A nanobody against an HMA domain-containing protein from Aequorivita

The starting design is a 117-residue nanobody that sits on a largely hydrophobic, helical face of its target, an HMA domain-containing protein from Aequorivita. The structures described here, and every verdict on whether binding rises or falls, are computed rather than measured. Residues are numbered sequentially along each chain, not by an antibody scheme.

Target sequence: MFELTTLDLNQTTTLNQQVLVFGSNIDTQLKETVVKVLLQDLPGVTDISVDRDNWERILRLECNPEVPSDLVVAKVRSIGFKCYELVG

Starting nanobody: EVQLVESGGGLVQPGGSLRLSCVGSGRTFILYNVGWYRQAPGQEPEFLARIDVLGNTDYADSVKGRFTISRDLAKSTVYLQMDYLKPEDTAVYYCNAVNVVTGAEAWGQGTQVTVSS

Predicted complex (target, then binder):
Amino acid sequence: MFELTTLDLNQTTTLNQQVLVFGSNIDTQLKETVVKVLLQDLPGVTDISVDRDNWERILRLECNPEVPSDLVVAKVRSIGFKCYELVG
Amino acid sequence: EVQLVESGGGLVQPGGSLRLSCVGSGRTFILYNVGWYRQAPGQEPEFLARIDVLGNTDYADSVKGRFTISRDLAKSTVYLQMDYLKPEDTAVYYCNAVNVVTGAEAWGQGTQVTVSS
């Protein structure tokens, strides 16, 4: 197998990224910080932001394409938040 | 693992107020539900108050209206404000924290509160 040079580089870098977007009930600074700490150690996540001023309280993740959106929803819901994927 | 340090205990007269602090170590402390318990000599431990990661609070009936739990993100601290203190509130007060992801539990060493004239 001779294509190790390009695919192996994606494991620790941001060479190939997706953006996952979720509606939520993250409407306070406390809730935002909790969710950021919850998700920051999830493998493949490189950025987490929340738009609390948006009526859907948008949670936005930049991450590797291999990160399943269902995993993110399940983790966020597991600690008592509302979370649902927004598909364009 | 988090470590908890309580402070703010002391001697106070009946009707007085105290604020207890529970400082949590580590950046994951915010993922813990945090509560206060107390134990007087010869008594069973008593739950007092809890604040969860969403900011919801819950109180024992014995302290509703007199005790208030709150959380300060910037200081990594959970407070118990205790008003209208009575001699019956005399006890060692303990902070408890439970990680909502792992279930890991931590306790502080306790702080003495004494209410007497």

In CDR1, the nanobody's I30 lies against target L30, V34 and V37, its L31 against V37 and L38, and its R27 hydrogen-bonds to Q40. In CDR2, V53 meets target V34, while L54 covers G80 and F81 in a target loop. V100 of CDR3 rests on target I79, and framework L73 on target Q29 and L30. Each candidate is built from the working design, the best so far, and compared with it.

Carrying D52E in CDR2 and V101A in CDR3, the nanobody is predicted to bind more strongly than the starting design. Neither acid at 52 holds a steady contact, and alanine at 101 only grazes target L38 and I79, as valine did. Nanobody L54 and L73 even lose their contacts with target G80 and L30, respectively. The contacts do not explain the gain, and neither replacement can be credited alone. Both enter the working design.

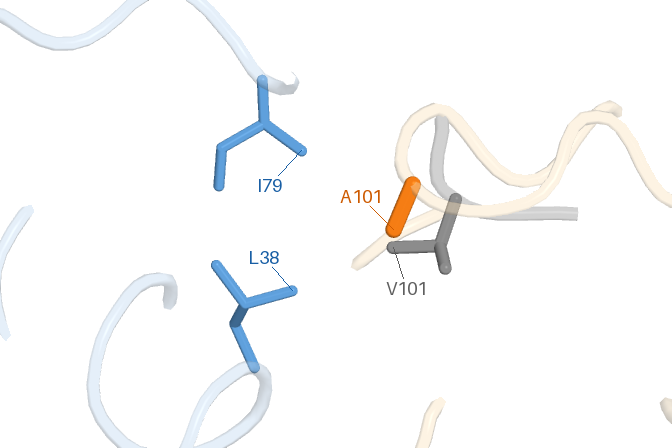
V101A beside target L38 and I79, with the old side chain gray, the new one orange and target residues blue. Each close-up shows one of several predicted models, with close polar atoms joined by dashes; the discussion ignores those that don't recur across predictions.

There is reason to expect that I30L, in CDR1, makes binding much weaker. Isoleucine sits firmly on target T33, V34 and V37, whereas leucine only brushes them, and the neighbouring nanobody L31 loses target V34. The two side chains are isomers, so shape is the likely issue: branching close to the backbone seems to suit this helix surface. I30 stays.

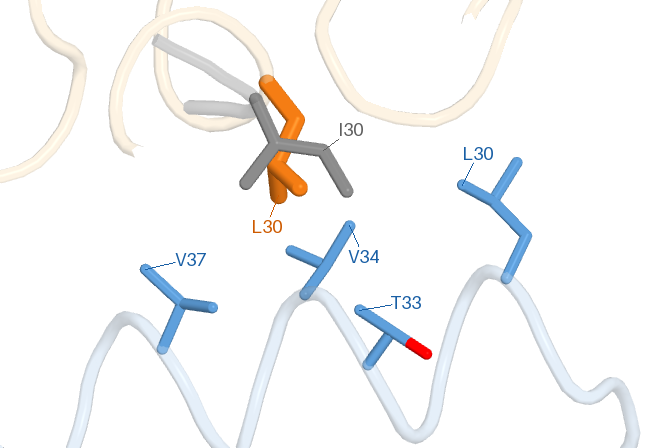
I30L with target L30, T33, V34 and V37.

In terms of predicted binding, L31F in CDR1 with V100P in CDR3 makes the nanobody far inferior to the working design. L31 had covered target V34, V37 and L38, and V100 had covered I79, but this candidate cannot be placed reliably. The ring may be too bulky, or proline may distort CDR3. Neither is kept.

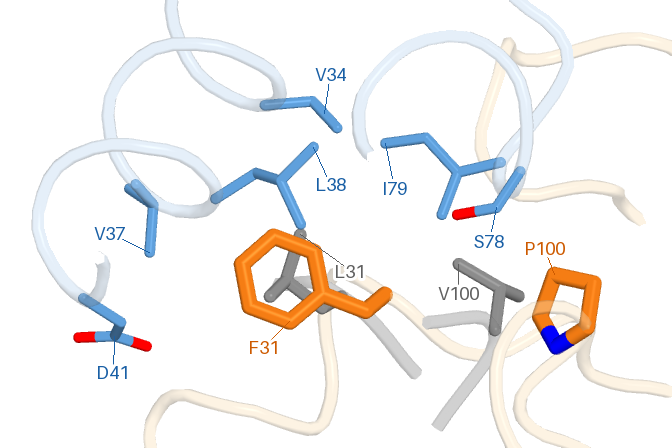
L31F and V100P with target V34, V37, L38, D41, S78 and I79.

For binding, R27T in CDR1 with A101Y in CDR3 is predicted to be harmful. Tyrosine gains packing on target L38, K75 and S78. However, the salt bridge that R27 makes to target D41 in the working design disappears, threonine merely skims V37 and Q40, and nanobody L31 loses target V34. The new packing apparently fails to make up for these losses, and the pair is dropped.

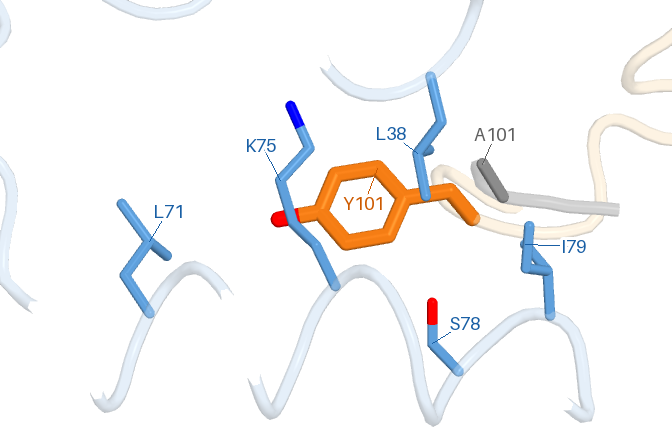
A101Y with target L38, L71, K75, S78 and I79.

With R27S and T28V, both in CDR1, the interaction is expected to be disfavoured. Serine cannot replace the salt bridge to target D41, and valine lacks even threonine's light touch on V37 and D41. Nanobody L54 picks up target V34 and G80, while L31 loses V34. Weaker anchoring of CDR1 is a plausible cause, and the working design stands.

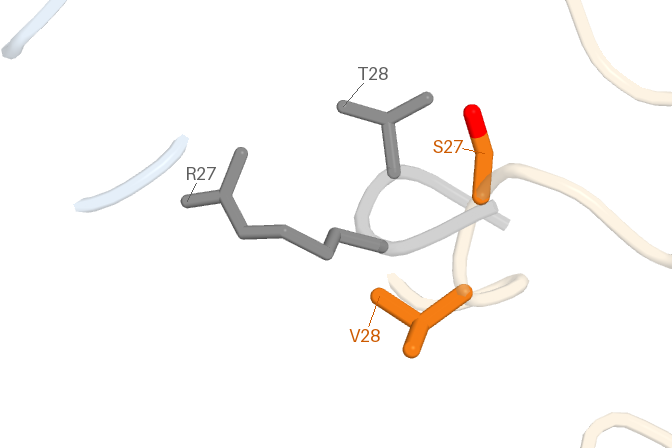
R27S and T28V, with the old binder laid onto the new pose and no target residue near enough to draw.

Carrying R27L in CDR1 and L54I in CDR2, the nanobody forms a much weaker predicted interaction. Leucine at 27 gives up the bridge to target D41 and finds no steady partner. Isoleucine at 54 keeps target F81 but loses K31, and nanobody I30 slips off target T33. Both loops lose contacts, so either replacement could be responsible. Both are discarded.

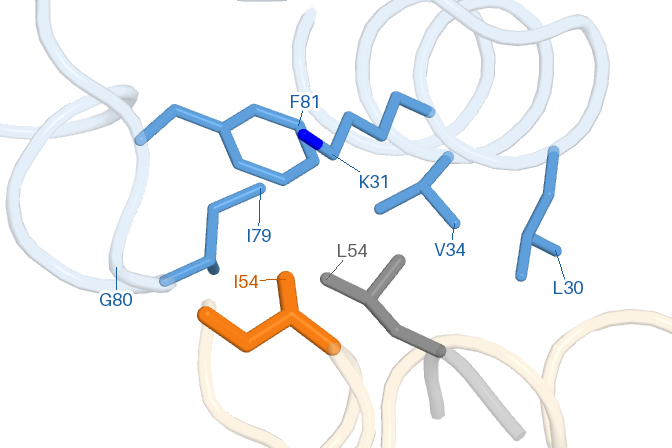
L54I with target L30, K31, V34, I79, G80 and F81.

We can expect T28V in CDR1 with V53Y in CDR2 to make binding stronger. Tyrosine keeps valine's packing on target V34 and adds a hydrogen bond to the backbone of I79, as its long ring and polar tip allow. V28 has no steady contact, and both the R27 bridge to target D41 and the L31 contact with target V34 are lost. The tyrosine looks the likelier source of the gain, but both replacements join the working design.

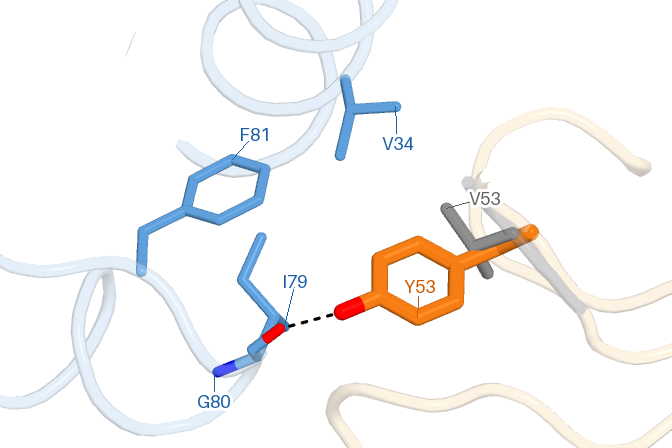
V53Y with target V34, I79, G80 and F81.

Y53V in CDR2 with A101L in CDR3 presumably leaves the nanobody far inferior in binding. The candidate removes the tyrosine that bonded to target I79 and enlarges a residue that only grazed L38 and I79. No dependable pose emerges, so the two effects cannot be separated, and neither replacement is kept.

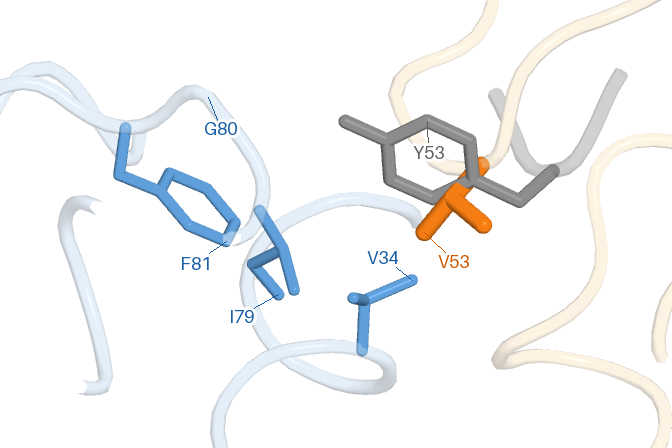
The Y53V half of the pair, with target V34, I79, G80 and F81.

Y53V alone is predicted to be very harmful to binding. Valine still reaches target V34, but it has no hydroxyl to offer the backbone of I79. This isolates position 53 and suggests that hydrophobic contact with V34 is only part of what the tyrosine supplies. Y53 stays.

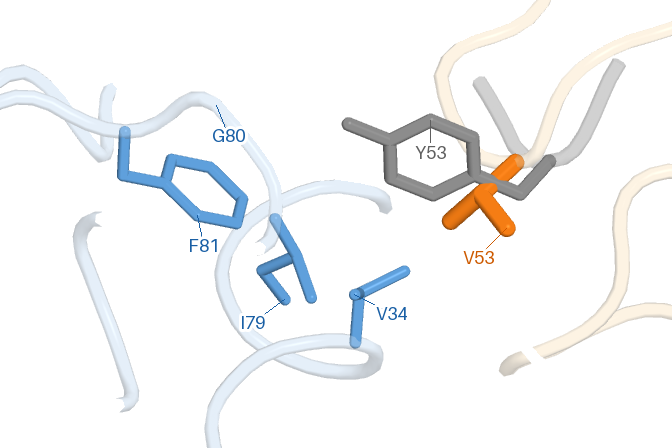
Y53V with target V34, I79, G80 and F81.

With L31I in CDR1 and A101V in CDR3, the predicted interaction is strongly disfavoured. L31 had lain on target V37 and L38, with A101 just reaching L38 and I79, and the candidate has no trustworthy pose. Both new residues branch near the backbone, which might crowd the area around target L38. The pair is dropped.

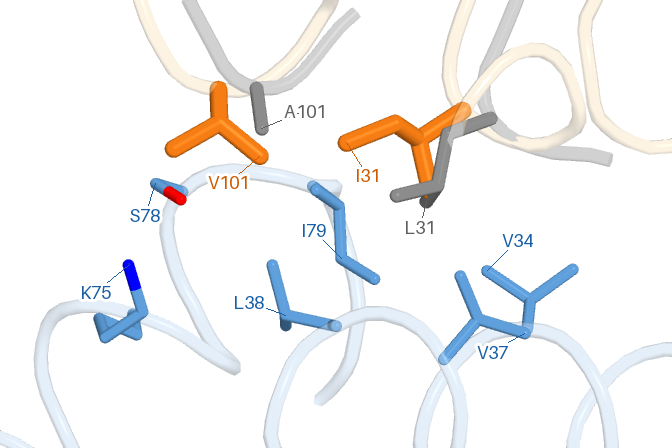
L31I and A101V with target V34, V37, L38, K75, S78 and I79.

Carrying L54F in CDR2, the nanobody is predicted to bind far more weakly. Leucine packs against target F81, and although a second aromatic ring might seem a natural partner, the model cannot settle on a placement. The site may suit a smaller, more flexible side chain. L54 is retained.

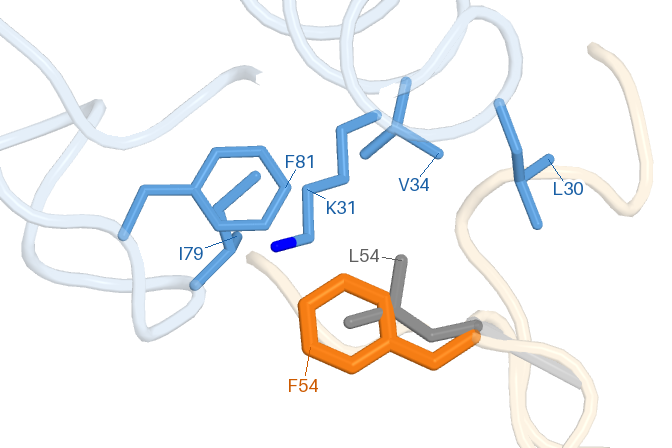
L54F, laid onto the earlier design's pose, with target L30, K31, V34, I79 and F81.

There is reason to expect that L54Y in CDR2 with A101V in CDR3 makes binding much weaker. Leucine's contact with target F81 and alanine's light touch on L38 and I79 give way to an uncertain pose. This agrees with a poor tolerance for rings at 54, though the valine may contribute. Neither is adopted.

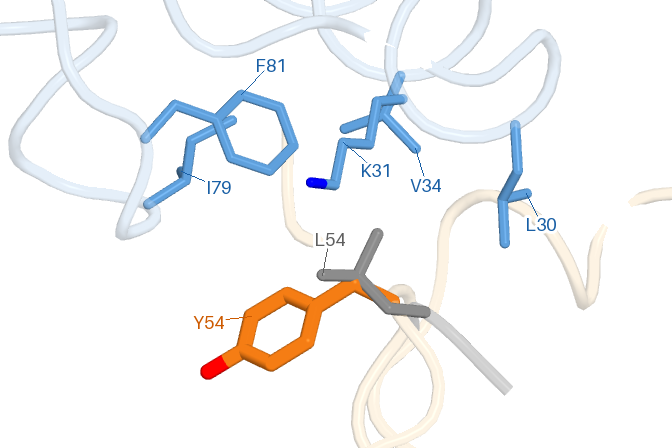
L54Y with target L30, K31, V34, I79 and F81.

R27V, in CDR1, presumably makes the nanobody an inferior binder. In this working design the arginine only brushes target Q40, and valine makes no steady contact at all. So small a loss hardly explains the result, but arginine's positive charge near target D41 may help even without a stable bridge. R27 stays.

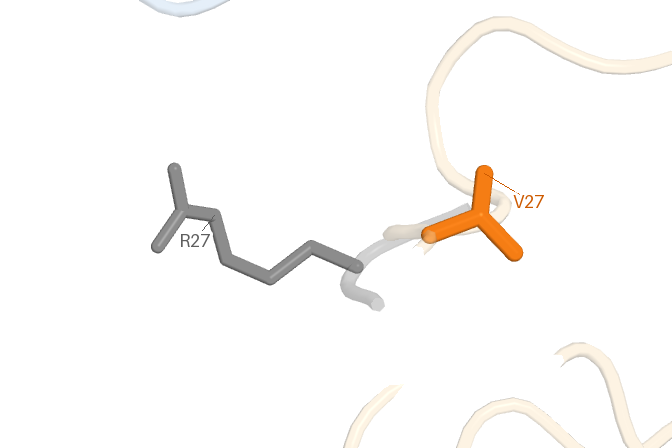
R27V, with the old binder laid onto the new pose and no target residue near enough to draw.

For binding, Y53V in CDR2 with A101V in CDR3 is computed to be very harmful. V53 keeps target V34 but lacks the hydrogen bond to I79. V101 only skims target L38 and K75, and nanobody I30 loses target T33. Removing the tyrosine was already costly alone, so this says little about 101. Both are set aside.

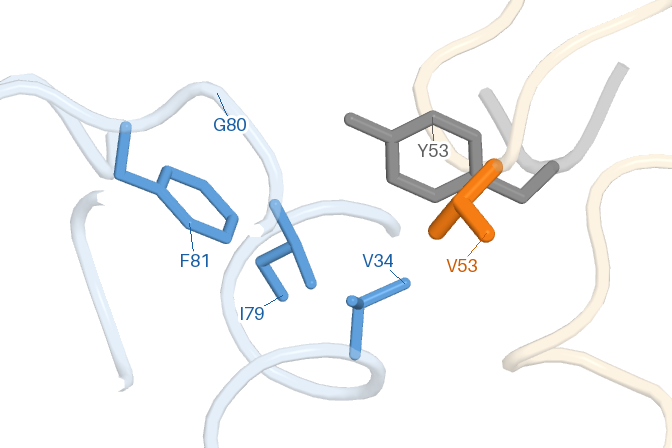
Y53V, from the pair with A101V, beside target V34, I79, G80 and F81.

With L31Y in CDR1, the interaction is expected to be strongly disfavoured. Leucine fits against target V37 and L38, while the tyrosine candidate yields no reliable pose. The phenylalanine and isoleucine candidates fared similarly, though each had a second replacement. The site seems to select for leucine's size and shape, and L31 remains.

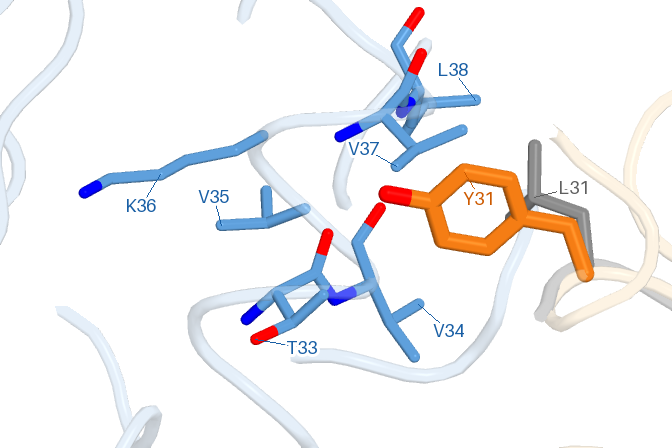
L31Y, laid onto the earlier design's pose, with target T33, V34, V35, K36, V37 and L38.

Carrying R27D in CDR1, the nanobody forms a far weaker predicted interaction. Arginine's slight contact with target Q40 is exchanged for a complex that cannot be modelled with confidence. Reversing the charge near target D41 could introduce repulsion, which would fit a larger penalty than neutral valine incurs. The aspartate is rejected.

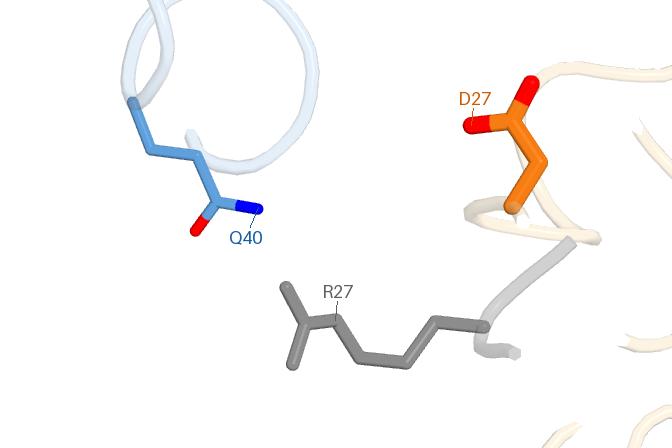
R27D, laid onto the earlier design's pose, with target Q40.

We can expect Y53V with G55H, both in CDR2, to make binding much weaker. Histidine reaches target L30, where glycine had no steady contact, but V53 holds only V34 and the bond to the I79 backbone is gone. The added contact apparently cannot stand in for the tyrosine. The working design is unchanged.

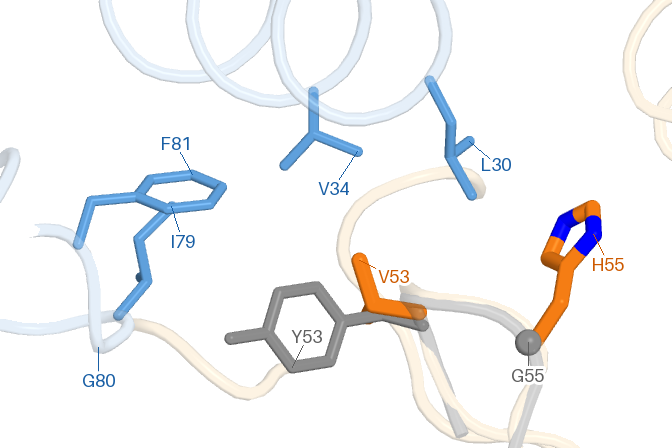
Y53V and G55H with target L30, V34, I79, G80 and F81.

In terms of predicted binding, R27Y with I30V, both in CDR1, makes the nanobody inferior to the working design. Tyrosine loses arginine's slight contact with target Q40 and gains nothing steady. Valine keeps isoleucine's packing on T33, V34 and V37, consistent with a preference for branching near the backbone. The lost charge may explain the decline, though the smaller valine cannot be cleared. Neither is kept.

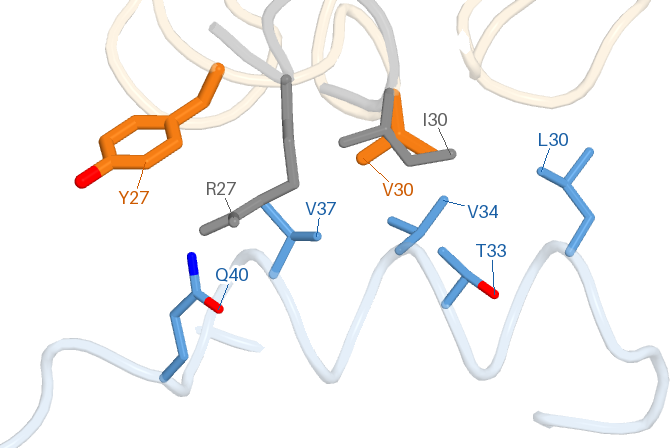
I30V and R27Y with target L30, T33, V34, V37 and Q40.

V28T, which restores the original CDR1 residue, is predicted to be beneficial for binding. Threonine packs on target V37, where valine had no steady contact, and nanobody L31 regains target V34. The two side chains are similar in size, so the hydroxyl may help CDR1 seat itself. This also indicates that the earlier gain from T28V with V53Y came from the tyrosine. T28 is carried forward.

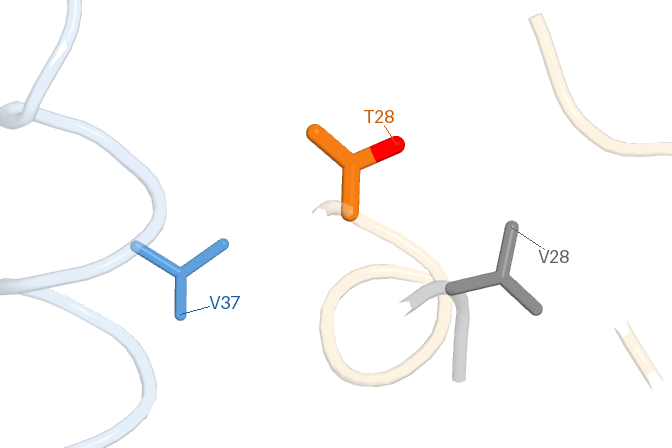
V28T, with the old binder laid onto the new pose, beside target V37.

That candidate is the best overall. It differs from the start by D52E, V53Y and V101A and is predicted to bind far better, with a confidently modelled interface in which R27 packs on target Q40 and again bridges to D41.

Final nanobody: EVQLVESGGGLVQPGGSLRLSCVGSGRTFILYNVGWYRQAPGQEPEFLARIEYLGNTDYADSVKGRFTISRDLAKSTVYLQMDYLKPEDTAVYYCNAVNVATGAEAWGQGTQVTVSS

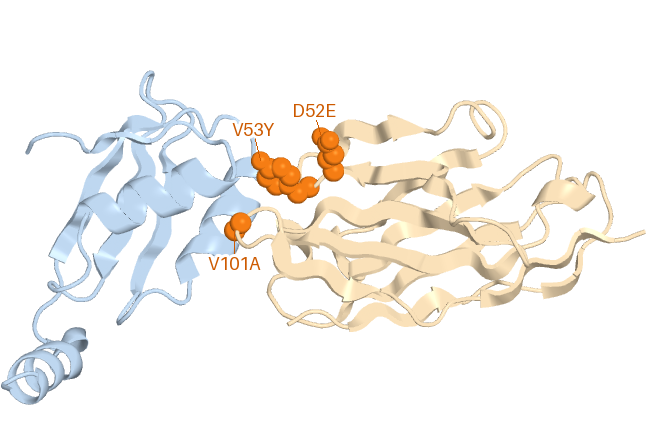
The whole final complex, target pale blue and binder pale orange, with side chains that differ from the start as orange spheres.

The predictions favour a binder that covers the target's helical patch of L30, T33, V34, V37 and L38 with closely fitting aliphatic side chains, here isoleucine at nanobody position 30 and leucine at 31, supported by threonine at 28. At one edge, they favour arginine at 27 facing target Q40 and D41. At the other, they favour tyrosine at 53, which packs on target V34 and I79 and hydrogen-bonds to the I79 backbone, alongside leucine at 54 on target L30 and F81. Nanobody V100 also rests on target I79, though it is never tested alone, and E52 and A101 are supported only as a pair.

The predictions argue against aromatic rings at nanobody positions 31 and 54, leucine at 30, valine at 28 or 53, and any loss of the positive charge at 27, especially its reversal. On this surface, the fit of a hydrophobic side chain appears to matter more than its bulk, and the one enlargement that clearly helps in the models also brings a hydrogen bond.